# Nanobody recognition of a Kyrpidia NUDIX hydrolase

The target is a NUDIX hydrolase from Kyrpidia.

Target sequence: MRHSVLVFICALEPLRVLLLKRTAERGGWWQPVTGHVESGERPEEAAGRETREETGWMPDRLIRTPWTAQFEHLGQTYRHTVWIACCPRPFVPHLSSEHTDSRWVDPGRAEKMLFWPDNRELLFRVTDWLERQRRMDGGIT

Starting nanobody, numbered sequentially along the chain: QVQLVESGGGLVQAEGSLRLSCLVSGDYLSVFFMGWYRQAPGKQREFVARILILGSIKYADSVRGRFTISKDNSKKTLYLQMGSLQPEDTAVYYCRLNGFNGYWGQGTQVTVSS

Structure prediction before any mutation:
């Protein structure tokens, strides 16, 4: 079992999700930030490191979700821990060599663009939860 | 799992000050909305102060300028500094943390005598 992180980067005003497009030789699909947890590294450290490496942005804070995902690749089983990183508004990421494009999209568009069904399910949970938090902010006076 | 313990309540004279603390035990990284609520006898629980998901702060109008919310992530503690206390501030004060679940503390009594 190898560990990895999945980071959903979300702008809140309005709610948008950052997706990254893998290079063609790596499959060419749209995904959130993802990467392996390195030896001696905590998952929260990996989530911050991968976010910085893949986008050039260091979030002020990471949110650990209660969700995980599991997948197999080349005979190895991986377990994602799922993280959220929030910003107020979209920014222009500085992409690593692993990605050729980025896009800020609304949750419905993000669901259609994401290649892996598990990522679509996790996206729904993340964005549904964020919408509820935003409504709670608006309901307190 | 997250548990909350409030402390710092007590009896104070009008115009006095108190500092409430809320110690968080357990998974602090899963918690990111932090706030204080209060409930006076015979009234519904009301919002006092909250730190929002991006770090900005909101106060109820009745406490703005008198109360200050803050946190210390290294101590996993949320604070409420209450100044210029008045008898109408008398209530049980509750710490609330929101993550994927909502968590309430047991409350701490604040009594402001005239």
């Amino acid at each position: 079992m190898r560990h990895s992180v999945l980071v959903f980067i979300c702008a809140l005003e309005p709610l948008r999700v950052l997706l990254l497009k893998r290079t063609a030789e790596r499959g060419g699909w749209w995904q959130p930030v993802t990467g392996h947890v390195e030896s001696g590294e905590r998952p929260e450290e990996a989530a911050g490191r991968e976010t910085r490496e893949e986008t050039g942005w260091m979030p002020d804070r990471l949110i650990r979700t209660p969700w995980t995902a599991q997948f197999e690749h080349l005979g190895q089983t991986y377990r994602h821990t799922v993280w959220i990183a929030c910003c107020p508004r979209p920014f222009v990421p500085h992409l690593s060599s692993e990605h050729t494009d980025s896009r800020w999209v609304d949750p419905g568009r993000a669901e259609k663009m994401l290649f892996w069904p598990d990522n679509r399910e996790l996206l729904f949970r993340v964005t549904d939860w964020l919408e509820r938090q935003r409504r709670m902010d608006g309901g307190i006076t | 799992q997250v548990q909350l313990v409030e402390s710092g309540g007590g009896l104070v004279q009008a115009e006095g000050s108190l500092r409430l603390s809320c110690l968080v035990s357990g998974d602090y990284l899963s918690v990111f909305f932090m706030g204080w609520y209060r409930q006076a006898p015979g009234k519904q629980r009301e919002f006092v102060a909250r730190i929002l998901i991006l770090g900005s702060i909101k106060y109820a109008d009745s406490v703005r300028g008198r109360f200050t919310i803050s946190k210390d992530n290294s101590k996993k503690t949320l604070y409420l500094q209450m100044g210029s206390l008045q008898p109408e501030d008398t209530a049980v004060y509750y710490c609330r943390l929101n993550g994927f679940n909502g968590y309430w503390g047991q409350g701490t009594q604040v009594t402001v005598s005239s």

All structures and binding outcomes here are computed predictions, not measurements.

## CDR1 and its neighbors

The first candidate makes two swaps in the starting design, which serves as the reference: F32M in CDR1 and F100I in CDR3. F32 lies against target R61, I63 and W129, while F100 covers target I63, T65, P66, W67 and W129. Predicted engagement of the target wanes. No reliable pose emerges, perhaps because neither replacement offers the flat face of a ring.

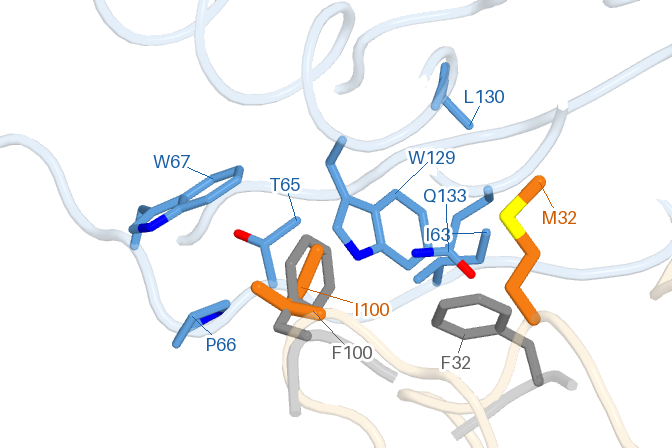
F32M and F100I near target I63, W67 and W129, with old side chains gray, new ones orange and target residues blue. In every panel, a dashed line is a polar contact in that particular model; the discussion ignores those that don't recur across predictions.

The next candidate pairs F33Y in CDR1 with I53K in CDR2. F33 touches target Q133; I53 contacts target I63, C86 and W129 and hydrogen-bonds through its backbone to R61. The pair is a predicted setback for binding. Its placement is uncertain, and either the added hydroxyl or a charge among nonpolar neighbors could be responsible.

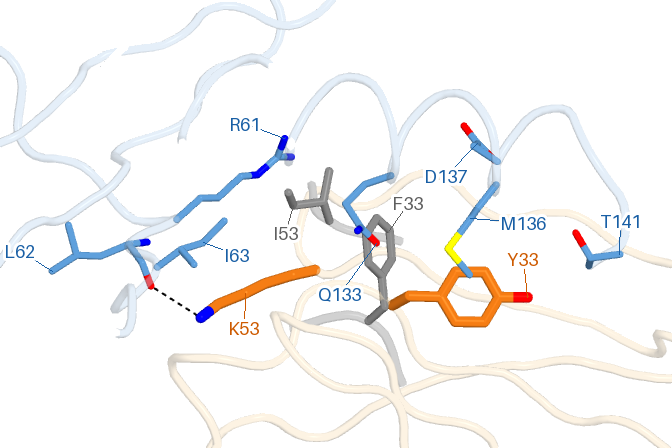
F33Y and I53K near target R61, I63 and Q133.

S30Q and F32D both alter CDR1, where S30 grazes target R64 and F32 meets target R61, I63 and W129. This form is predicted to perform worse than the reference. It has no dependable pose; aspartate probably suits the nonpolar contact poorly, though S30Q may contribute.

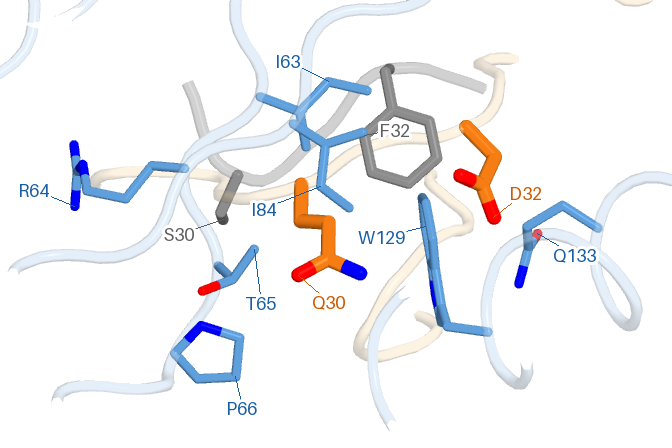
S30Q and F32D, overlaid on the reference pose, near target I63, R64 and W129.

F33P replaces the CDR1 ring that touches target Q133. The predicted consequence for complex formation is a large gain, and this candidate becomes the reference. P33 rests against target W129, and the pose shifts. Binder V31, R50 and F100 gain contacts with target I63, M136 and I84, respectively. Binder D27 loses its salt bridge to target R64, while binder L29 gives up its backbone hydrogen bond to that residue and its contact with target E44. The compact, rigid proline may allow a nonpolar fit worth more than these lost interactions.

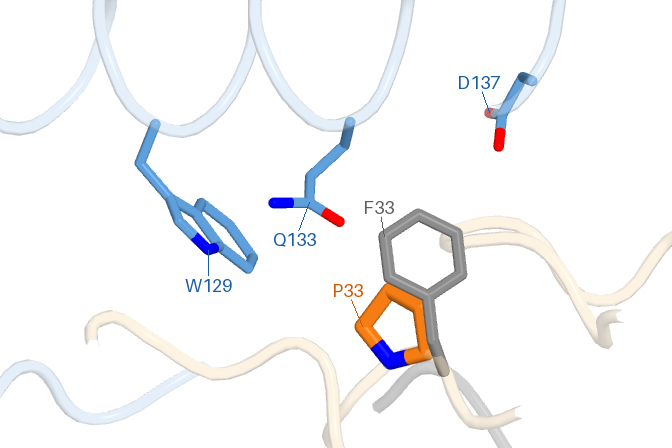
F33P near target W129, Q133 and D137.

## CDR2 and the nonpolar surface

I57T changes a CDR2 residue with no persistent target contact. The binder's modelled hold becomes much looser. The candidate cannot be placed reliably, a result the contacts do not explain.

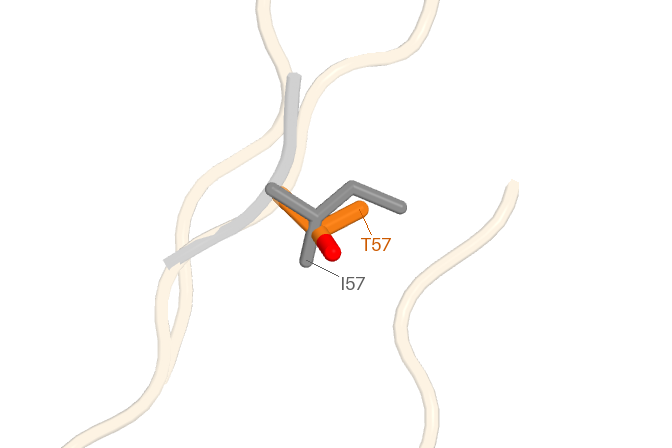
I57T, overlaid on the reference pose, with no target residue close enough to show.

L54V shortens a CDR2 side chain that reaches target L12, C86, C87 and P88. The candidate is a much weaker predicted hit than the reference. V54 retains only the contact with target L12. Since valine is also hydrophobic, the likely shortcoming is reach.

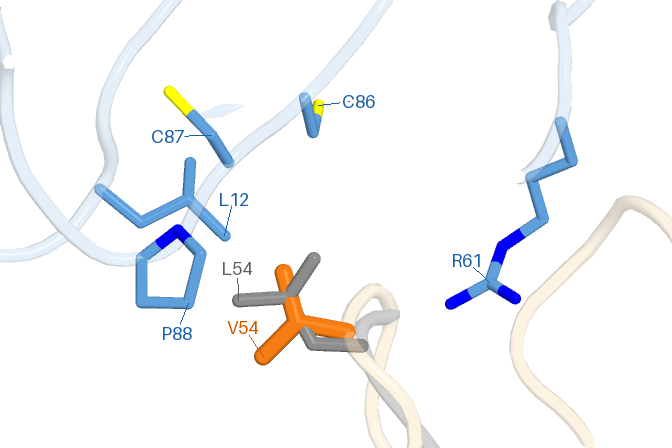
L54V near target L12, C86, C87 and P88.

S30F in CDR1 accompanies F100I in CDR3. S30 now brushes target R61, and F100 spans target I63, T65, P66, W67, I84 and W129. Predicted engagement falls sharply. No clear pose forms, suggesting that a ring at the periphery cannot replace one in the hydrophobic patch, although the swaps are not separated.

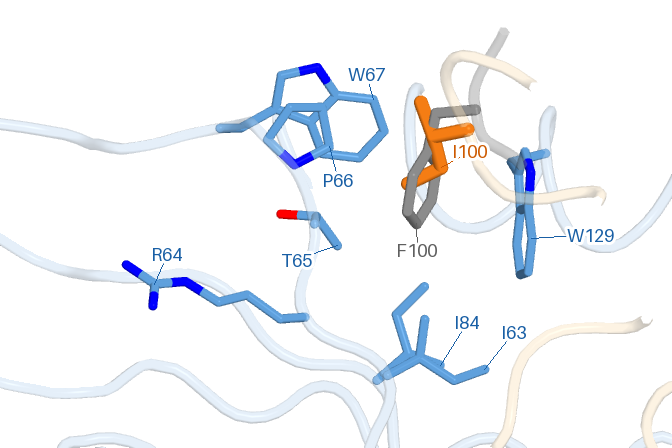
F100I near target I63, P66, W67, I84 and W129.

Another candidate joins F32Y in CDR1 to L54K in CDR2. F32 sits against target I63 and W129, and L54 against target L12 and C86 through P88. Together the swaps are a major predicted setback. The pose is unresolved; both bring polar groups to nonpolar contacts, where shedding water may be costly.

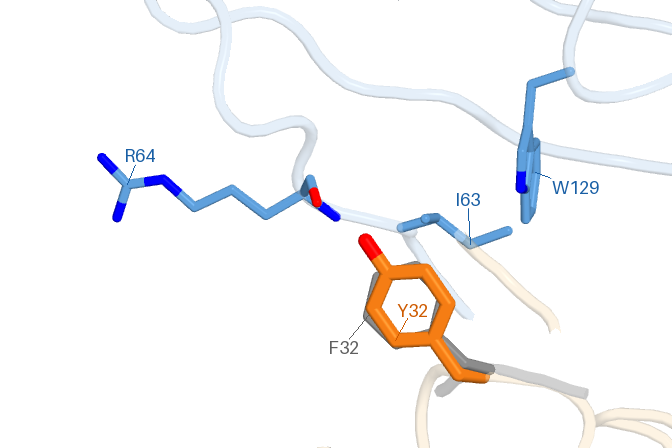
F32Y, overlaid on the reference pose, near target I63, R64 and W129.

## CDR3 and the surroundings of target W129

G99P and F100I alter adjacent CDR3 residues. The backbone of G99 hydrogen-bonds to target W129, and F100 occupies the neighboring patch. This form is predicted to perform far worse than the reference. It finds no credible pose. Proline restricts the backbone and lacks an amide hydrogen, which could compound the loss of the ring.

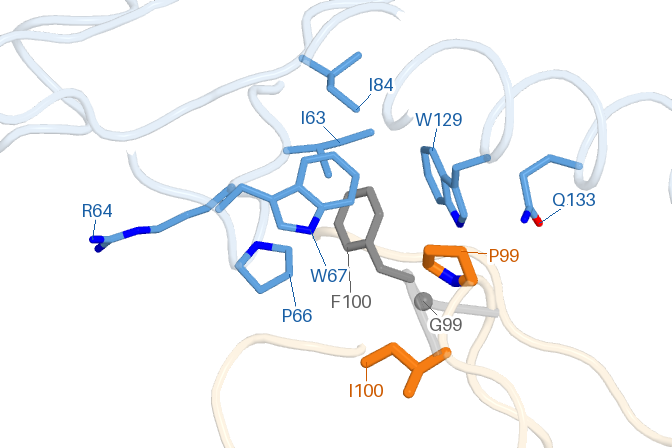
G99P and F100I, overlaid on the reference pose, near target P66, W67 and W129.

I57T in CDR2 is combined with G102S in CDR3; neither original residue touches the target consistently. The computed effect on complex formation is a gain, and both swaps join F33P in the reference. Neither new side chain makes a lasting contact. Elsewhere, binder P33 adds target Q133, and framework Y37 hydrogen-bonds to the backbone of target D137 and leans on I140, while binder R50 loses target M136. Because I57T alone fares badly, G102S appears to matter, perhaps by restraining CDR3, but it is not tested on its own.

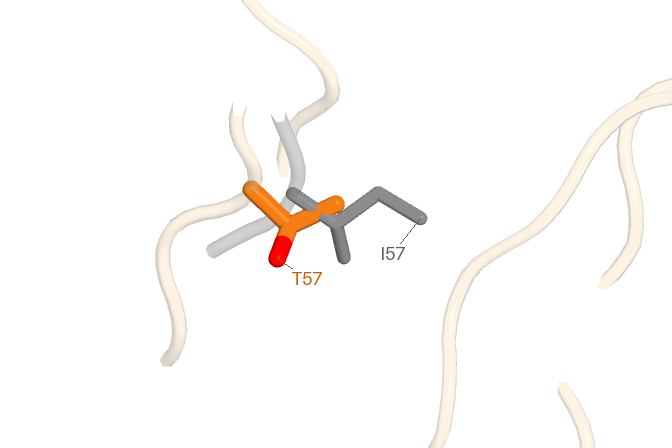
I57T, with no target residue near enough to draw.

I53E in CDR2 comes with N98K in CDR3. I53 contacts target L12, C86, W129 and Q133, with a backbone hydrogen bond to R61. N98 hydrogen-bonds to target W129 and to the backbone of G138. The predicted hold is far looser. No trustworthy pose results. As with lysine, a charge at binder position 53 may be hard to bury, though N98K could also disrupt hydrogen bonding.

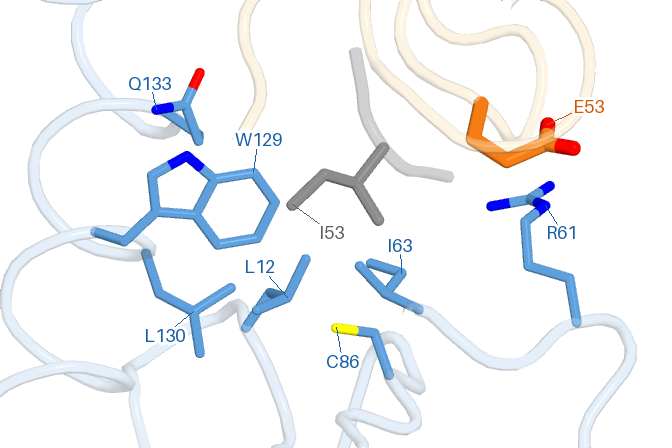
I53E, overlaid on the reference pose, near target L12, C86 and W129.

F32Y in CDR1 is paired with G99S in CDR3. F32 contacts target I63 and W129, and the G99 backbone bonds to the same tryptophan. The candidate is a far weaker predicted hit. Its position is uncertain, possibly because the tyrosine hydroxyl or the serine side chain crowds this region.

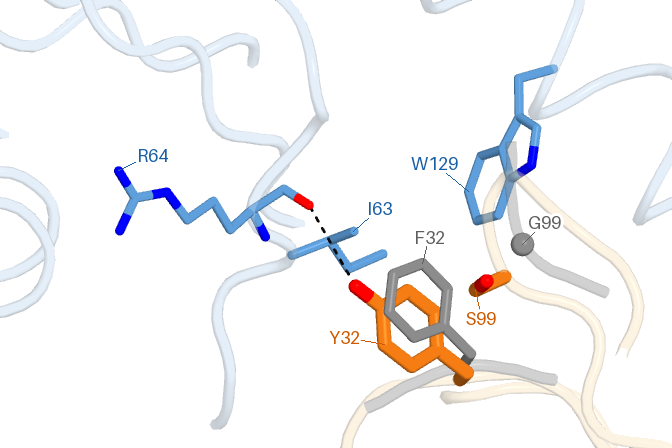
F32Y and G99S near target I63, R64 and W129.

F100Y adds a hydroxyl to the CDR3 ring that meets target I63, T65, P66, W67, I84 and W129. Modelled engagement drops steeply. With no reliable pose from this single swap, aromaticity alone seems insufficient: the patch may offer the hydroxyl neither room nor a partner.

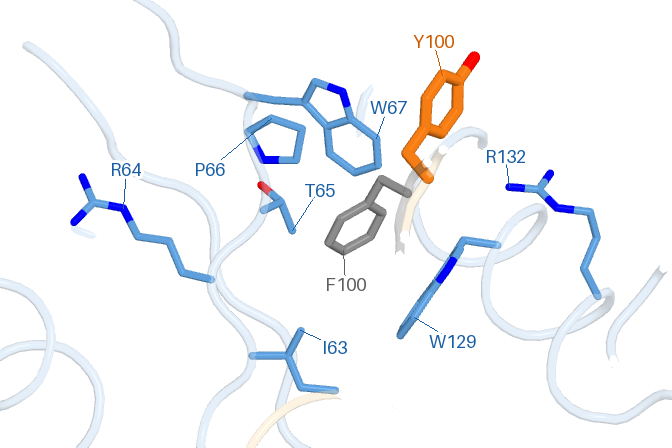
F100Y, overlaid on the reference pose, near target I63, W67 and W129.

F100S puts a small polar residue in place of that same ring. It is a severe predicted setback for binding. No convincing pose remains, probably because serine leaves the target's hydrophobic patch unfilled.

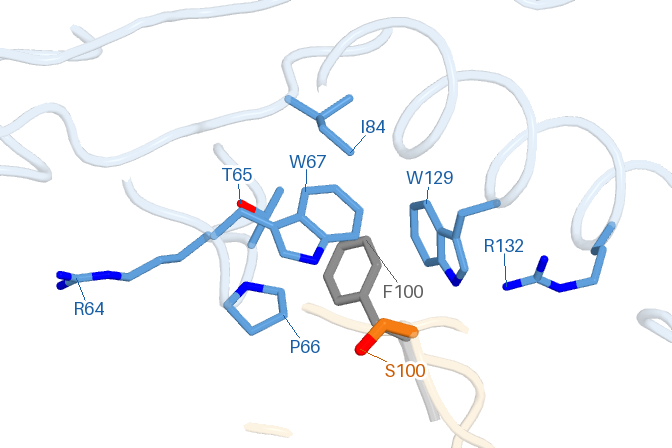
F100S, overlaid on the reference pose, near target P66, W67, I84 and W129.

S30A and F100A replace the CDR1 serine that skims target R61 and the CDR3 ring beside target W67 and W129. This form is expected to perform much worse than the reference. It too lacks a dependable pose. The other swaps at binder position 100 point to the missing ring, although S30A is not isolated.

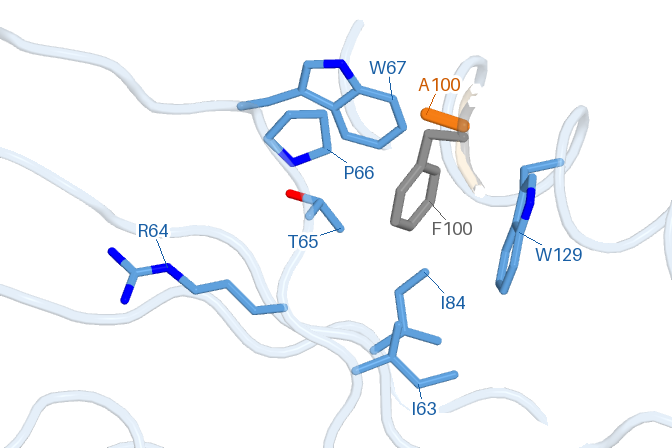
F100A, overlaid on the reference pose, near target I63, W67, I84 and W129.

## The target's C-terminal segment

R50Q changes a CDR2 arginine that hydrogen-bonds to target Q133 and to the backbones of Q133 and R135, while lying against D137 and G138. The predicted consequence for complex formation is a large loss. Q50 only grazes target Q133 and G138. Binder K58 and R96 gain hydrogen bonds to the target backbone at R135 and G138, respectively, but these apparently do not compensate. Glutamine probably lacks the reach and the array of donors that arginine supplies.

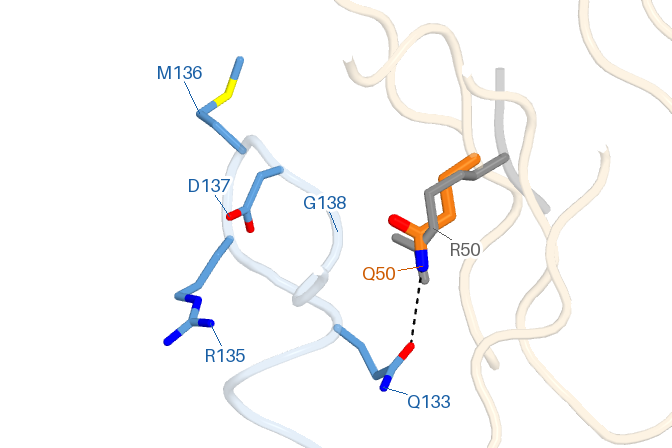
R50Q near target Q133, R135, D137 and G138.

## What the target asks of a binder

The best design carries F33P, I57T and G102S. It is predicted to bind far better than the start, with moderate confidence in the modelled interface.

Final sequence: QVQLVESGGGLVQAEGSLRLSCLVSGDYLSVFPMGWYRQAPGKQREFVARILILGSTKYADSVRGRFTISKDNSKKTLYLQMGSLQPEDTAVYYCRLNGFNSYWGQGTQVTVSS

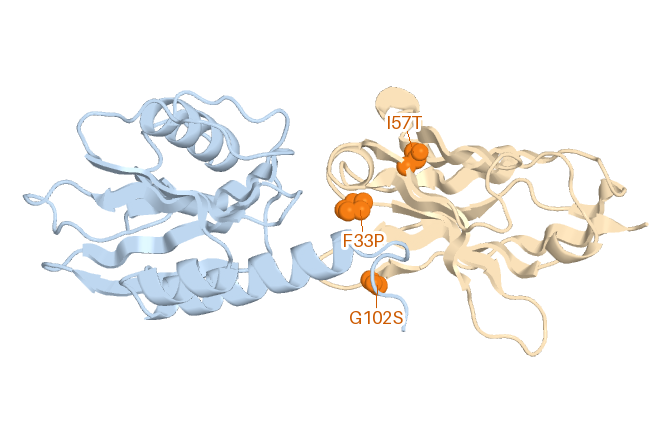
The final complex, with the target pale blue, the binder pale orange and side chains that differ from the start as orange spheres.

The predictions favor hydrophobic coverage around target I63, W67 and W129. Binder position 100 suits phenylalanine, position 33 a compact proline, and position 54 a leucine long enough to reach target C86 through P88. F32, I53, N98 and G99 also appear worth retaining, though they are changed only in paired swaps.

Along the target's C-terminal segment, the predictions favor arginine at binder position 50 for its backbone hydrogen bonds. Binder Y37, R96 and N98 add further hydrogen bonds, and framework residues Y37, R45, F47 and W104 provide packing.

The models argue against adding charges or hydroxyls at the nonpolar contacts and against shortening binder residues 50, 54 or 100. They favor T57 only in company with S102, so even positions that do not touch the target are best judged in combination.